Side-chain edits in a minibinder designed against an AsnC family regulator

The target was an AsnC family transcriptional regulator from Crocinitomicaceae, or possibly one domain of it, with the sequence: MKELDKTDRKIIQILQNNSDLNTKQVAAQLDLTTTPVYERIKRLEREGVIEKYVAKVNAKKLGLNLLIYTHVSLKEHTKEFLANFERQVVSIDAVIECHHVSGEHDYLLKVLVKNMDDYRDFLTERLSKIKNIGNVHSSFVVSEIKKDGIYHN

The starting design was a minibinder of 66 residues: QEAEEIKRALAEAIEEFKEFLERRSNSDDDDEDDEIKFMFEYNVYIAYLQWLKALLRRAIAEERQQ

Modelled complex:
Amino acid sequence: MKELDKTDRKIIQILQNNSDLNTKQVAAQLDLTTTPVYERIKRLEREGVIEKYVAKVNAKKLGLNLLIYTHVSLKEHTKEFLANFERQVVSIDAVIECHHVSGEHDYLLKVLVKNMDDYRDFLTERLSKIKNIGNVHSSFVVSEIKKDGIYHN
Amino acid sequence: QEAEEIKRALAEAIEEFKEFLERRSNSDDDDEDDEIKFMFEYNVYIAYLQWLKALLRRAIAEERQQ
């Protein structure tokens, strides 16, 4: 596997900010010709450095106005209970991220819903029905300060 | 304007919370599943009220900086 060089890192930075650019436009920003830039991009895709291209969507334009970080603690931590929780959480569309975390809680969920009624239903009709739930704490996002999602290397 | 909308939402949430608590005080609480559901709903109401208060403080502060 080839290590990332300075040009690779610049390409990654450019594409993270705007992947609607064609290869010629990317090459122009780097003062390079098109062919070597195209070959580098295809290598980055083939090697999995660039995993996929997706649209970045404005959640508020979809009416998804409530963002919550839900902290979950389980009563028991056997492999079966962990796997059961993870399987059921993955199936919940409102949960857009789930991490097994260290500290006071076992899991940190990023939950995006339209309103409080939907969040209450998520907790009472989906989350509470998962066996082995011990404690749940909800942190409602007041303001999103930085969410660009850009990796710097 | 934004602050007034948040004040109305807060007043409504407070009334819903009071009604929720009244329903609990009038019910037979022998069912463990109902107790778990109450705990989840109670914590949600508290967190939601705290969130609306934080939004209101921010909206008022923004208006006063003008």

The site on the target combined a helical stretch, bearing M116, Y119, R120, L123, T124, L127 and S128, with a strand running from G134 to F140. Loop residues I133 and V141 to S143 flanked that strand, and another strand contributed N65 and L66. All structures and changes in binding described here were computed, and none was checked by experiment. Each variant was built on and compared with the best design so far, called the template, and every edit refers to the binder.

The first variant combined K37L and Y48I in the binder's second helix. Neither original residue had assignable contacts, because the starting design could not be placed reliably on the target. Following these edits, the binder was predicted to bind about as tightly as the template. Its placement remained uncertain, and the edits were dropped.

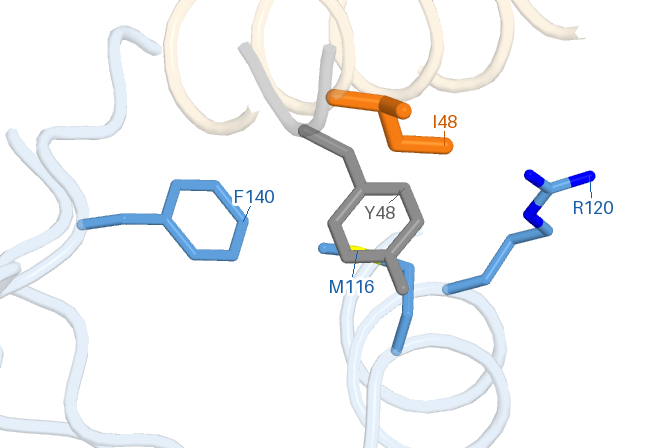
Y48I is shown near target M116, R120 and F140, with the old side chain in gray, the new one in orange and the target's residues in blue. These views use one predicted model apiece and draw its polar contacts as dashes; the text goes by what most predictions agree on, which may be fewer bonds.

L55M exchanged a leucine farther along that helix, also without known partners, for a more flexible methionine. When it was introduced, the modelled complex was essentially no tighter or weaker. No definite binding arrangement emerged, and L55 stayed.

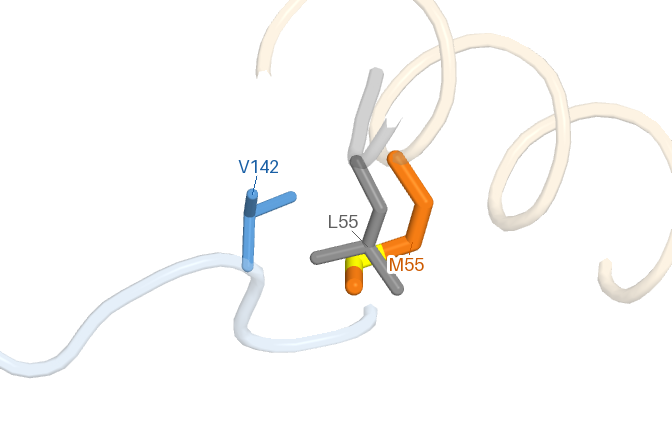
L55M is shown beside target V142.

R58S replaced a long, positively charged side chain of undetermined contacts with a small polar one. Were it adopted, the target was expected to be held about equally tightly. The binder still lacked a settled position, and the template was unchanged.

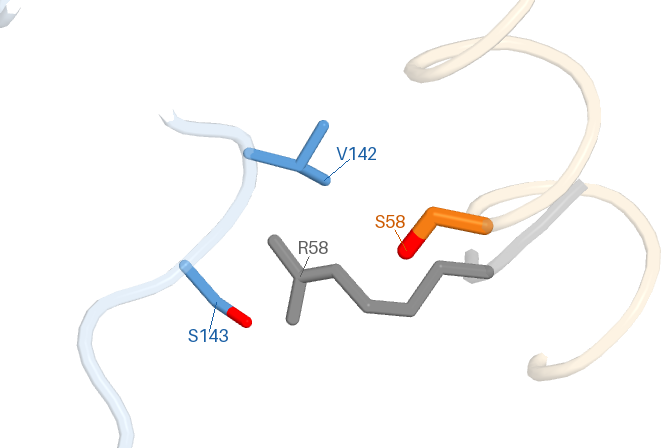
R58S is shown with target V142 and S143.

E41M and Y48F together removed a charge and a hydroxyl from the second helix, whose partners were still undefined. Under these edits, predicted affinity held steady. The complex remained too uncertain to interpret, and neither edit was retained.

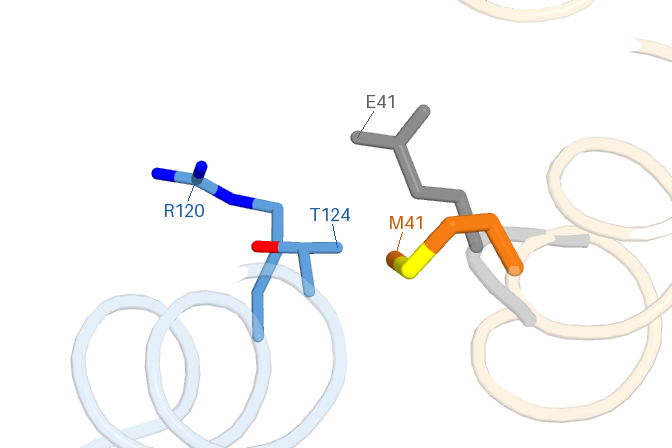
E41M is shown with target R120 and T124.

F40M and V44A altered two hydrophobic residues one helical turn apart, neither with established contacts. The binder bearing both was predicted to stick to the target far better, and it became the template. It now sat in a defined position, with M40 against target S128, I133 and V136, and A44 against target Y119. A flexible methionine in place of a rigid ring, and a methyl group in place of a branched side chain, plausibly let the helix lie closer to the target. Neither edit was tried alone, so the gain belonged to the pair.

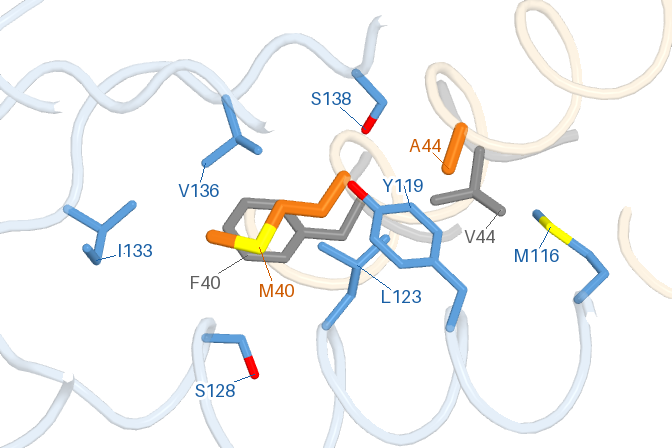
F40M and V44A are shown among target M116, Y119, L123, S128, I133, V136 and S138.

Y45F removed the hydroxyl from a tyrosine that both lay against target R120 and hydrogen-bonded to it. The computed verdict was no real difference, and Y45 stayed. Phenylalanine kept the packing without the hydrogen bond, which suggested that this bond contributed little.

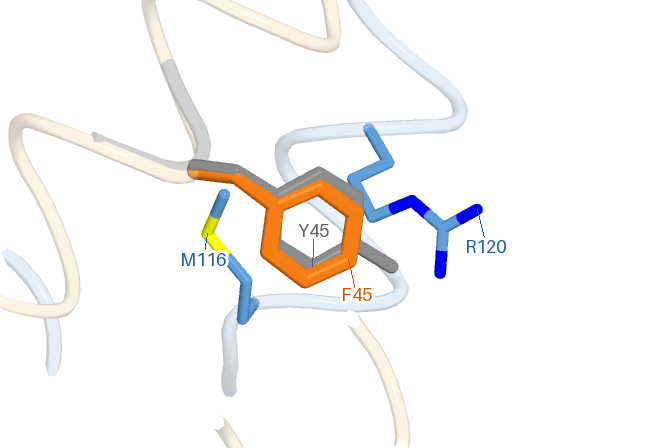
Y45F is shown with target M116 and R120.

E12R reversed a charge in the first helix, at a residue with no lasting contact with the target. Following this edit, predicted binding was about as tight as before, and it was not kept. The arginine found no steady partner either, consistent with a position outside the interface.

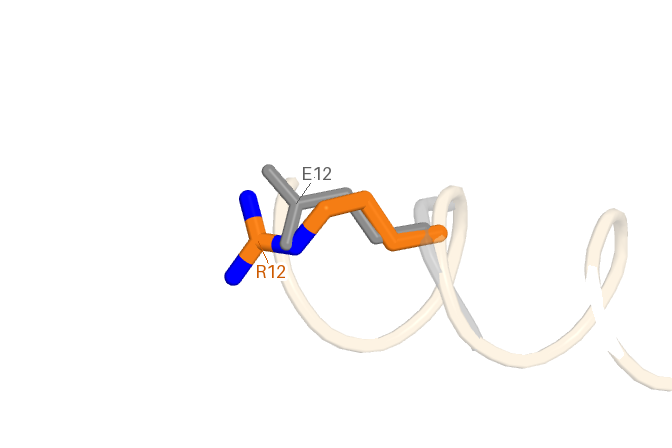
E12R is shown with no target residue near enough to draw.

L55Y put a large aromatic side chain where leucine only grazed target V142. When it was introduced, the modelled complex was weaker, and the edit was discarded. Tyrosine made the same marginal contact, so the contacts did not explain the loss.

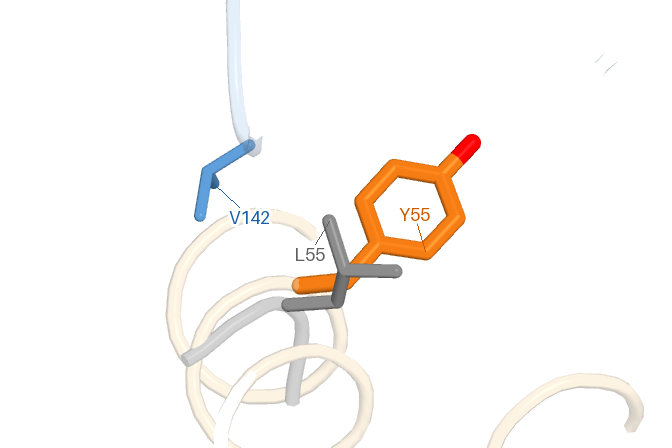
L55Y is shown beside target V142.

A47S added a hydroxyl to an alanine resting on target F140. With serine adopted, the target was expected to be held about as tightly, so alanine remained. S47 packed against target S138 and F140 and hydrogen-bonded to the S138 backbone. That bond may only have repaid the cost of removing water from the hydroxyl.

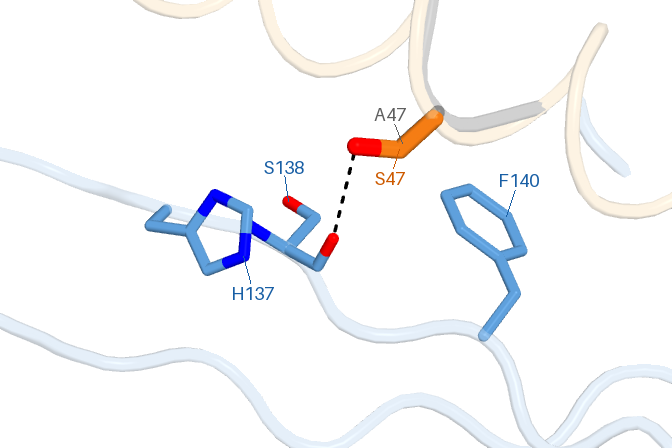
A47S is shown with target H137, S138 and F140.

E41Q neutralized a glutamate that formed a salt bridge with target R120 and leaned on target T124. Under this edit, computed affinity was largely unchanged, and E41 stayed. Glutamine preserved the T124 contact but lost the salt bridge, implying that this polar link to R120 was also dispensable.

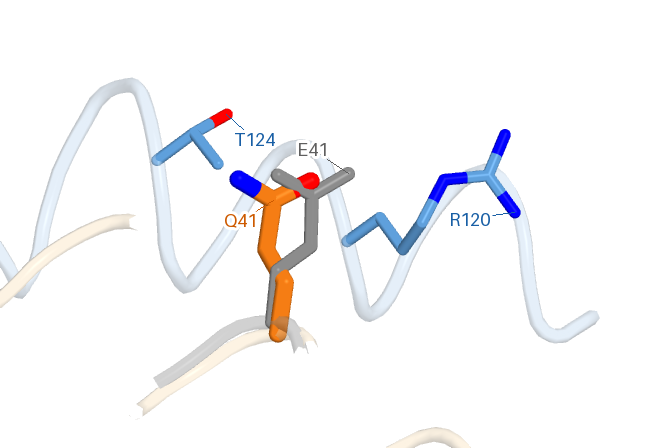
E41Q is shown with target R120 and T124.

Y48V substituted a short, branched side chain for a tyrosine lying against target M116 and F140. The binder bearing it was predicted to stick far worse than the template and was rejected. It could no longer be placed with confidence. Valine probably lacked the reach to span the two hydrophobic residues, whose contact with the ring appeared to anchor the helix.

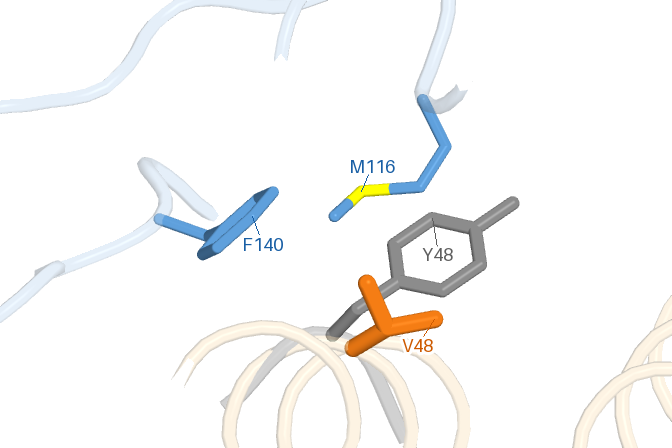
Y48V is shown with target M116 and F140.

W51Y changed a tryptophan that contacted target L66, F140 and V142 and hydrogen-bonded to the backbone of target V141. The prediction was for better binding, and this variant became the template. Tyrosine lost the hydrogen bond but packed against all four residues. The smaller ring may have fitted this hydrophobic patch well enough to outweigh the lost bond.

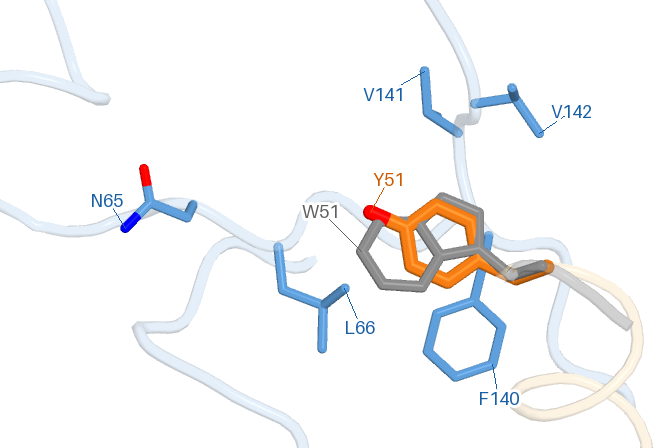
W51Y is shown among target N65, L66, F140, V141 and V142.

I36L and A47I were made together. I36 only brushed target K75 and I133, whereas A47 now sat against target S138 and F140. Following these edits, the binder was predicted to bind less tightly, and both were dropped. L36 packed against target I133, and I47 kept F140 but lost S138. Binder M40 also shifted, gaining target L123 and L127 while losing I133. Crowding at position 47 was a possible cause, although this variant could not separate the edits.

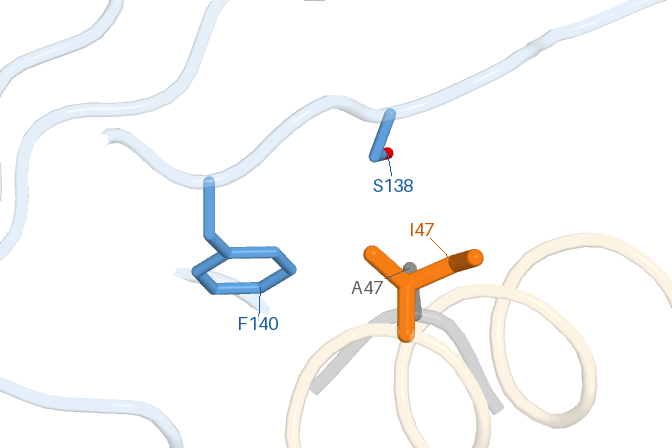
A47I is shown with target S138 and F140.

A47V alone enlarged the same alanine adjoining target S138 and F140. When it was introduced, the computed complex was weaker, and alanine was kept. Like isoleucine, valine retained only the F140 contact. Since serine had been tolerated in an earlier template, the likely difficulty was branched bulk holding the helix away from the target strand.

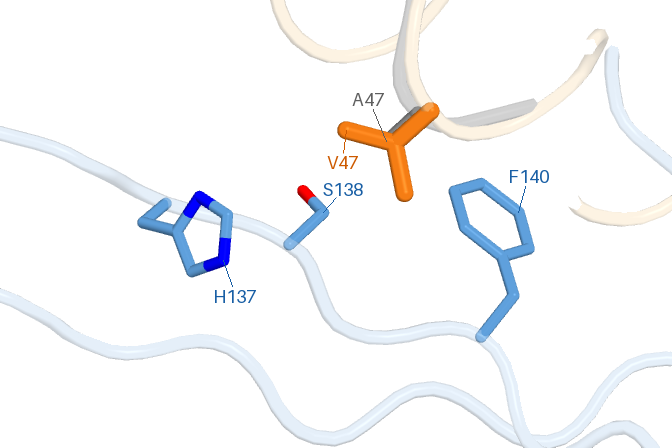
A47V is shown with target H137, S138 and F140.

N43D placed a negative charge, with little change in shape, where asparagine made only glancing contact with target V136. With this edit adopted, the target was expected to be held more tightly, and the variant became the template. D43 packed against target H137 and hydrogen-bonded to H137, S138 and the S138 backbone. Elsewhere, binder M40 gained target L123 and L127, and Y45 lost its hydrogen bond to target R120. The carboxylate, a strong hydrogen-bond acceptor, probably suited the donors gathered on this polar part of the strand.

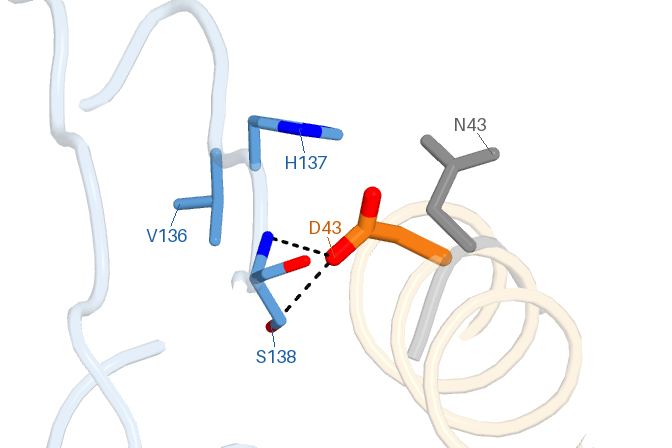
N43D is shown with target V136, H137 and S138.

I36T and Y48L changed an isoleucine now resting on target S128 and the tyrosine spanning target M116 and F140. Under this pair, predicted affinity went down, and the template stood. T36 merely skimmed target I133, while L48 still reached both of the tyrosine's partners. Reduced packing at position 36, loss of the aromatic surface at position 48, or both could have been responsible.

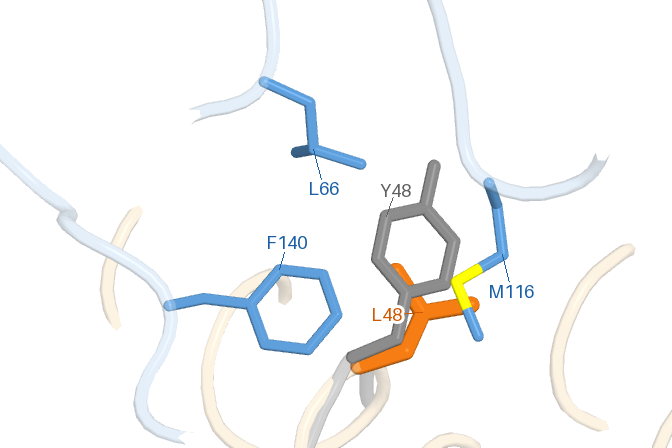
Y48L is shown with target L66, M116 and F140.

D43T and A47W replaced the aspartate bonded to target H137 and S138 and the alanine against target S138 and F140. The binder bearing them was predicted to stick worse than the template and was set aside. T43 lost the hydrogen bonds and scarcely reached target V136, while W47 lay on target H137 and F140. Binder K37 and E41 gained packing with target S128 and R120, respectively, but M40 lost target L123 and L127. Both the missing bonds and the added bulk were plausible causes, and their shares could not be resolved.

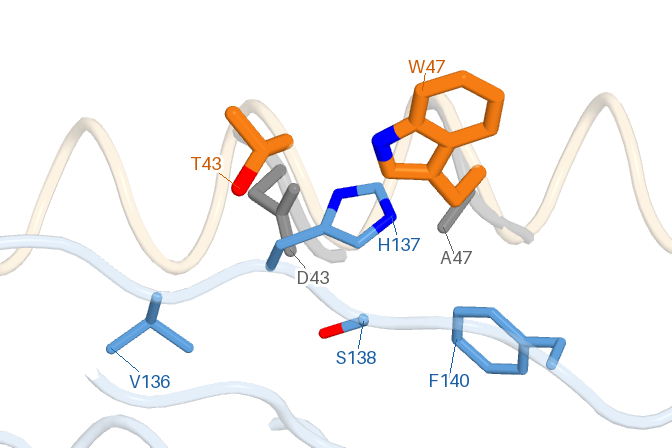
A47W and D43T are shown with target V136, H137, S138 and F140.

R24F put an aromatic ring on the first helix in place of an arginine that had no persistent target contact. The computed verdict was no appreciable difference, and R24 stayed. Phenylalanine likewise did not engage the target. A salt bridge from binder E41 to target R120, absent in the current template, reappeared without evident benefit.

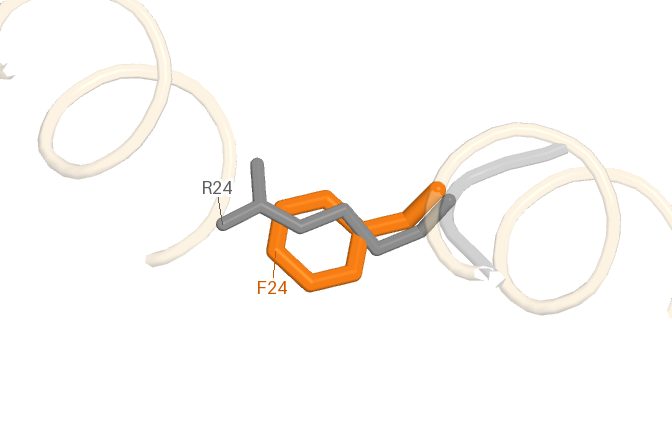
R24F is shown with no target residue close enough to include.

E16A removed a charge from another first-helix position lacking a steady target partner. Following this edit, the binder was expected to bind about as tightly as the template, which was retained. Alanine made no stable contact. Binder E41 and Y45 regained their salt bridge and hydrogen bond to target R120, again suggesting that these links mattered little.

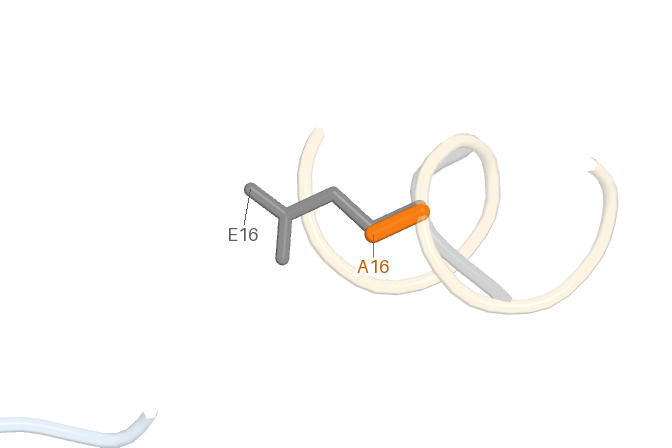
E16A is shown with no target residue within drawing range.

The best design overall carried F40M, V44A, W51Y and N43D. It was predicted to bind far better than the starting design, with a confidently modelled interface, and its sequence was: QEAEEIKRALAEAIEEFKEFLERRSNSDDDDEDDEIKFMMEYDAYIAYLQYLKALLRRAIAEERQQ

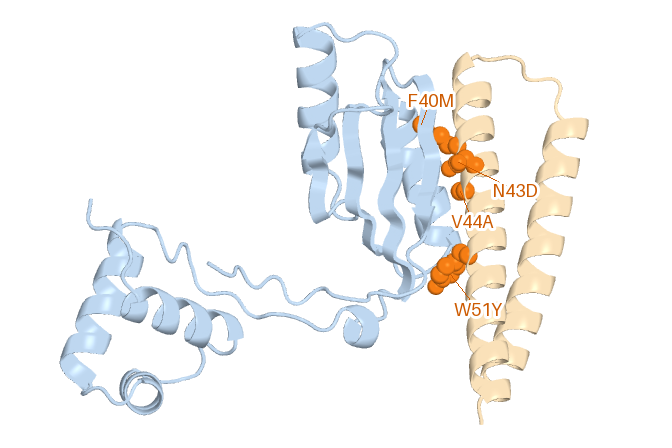
The whole final complex is shown with the target in pale blue, the binder in pale orange and the side chains that differ from the start as orange spheres.

Taken together, the predictions favored an interface carried by the binder's second helix, with side-chain size matched to each part of the site. Flexible methionine at position 40, against target L123, L127, S128, I133 and V136, was favored jointly with alanine at 44, against target Y119. Position 43 preferred aspartate, which hydrogen-bonded to target H137 and S138, and position 47 preferred a small residue, alanine or serine. Tyrosine was favored at 48, across target M116 and F140, and over tryptophan at 51, on target L66 and F140 to V142. Binder I36, M39, E41, Y45 and A54 completed the surface, meeting target S128, N135, T124, R120 and V142, respectively.

The predictions disfavored valine at 47, tyrosine at 55 and, most strongly, valine at 48. They also went against the paired edits that put a larger residue at 47 or leucine at 48. Polar links to target R120 and the edits tried on the first helix made little computed difference. What the models rewarded was close, uncrowded hydrophobic packing along one helix, together with a carboxylate directed at the target's strand.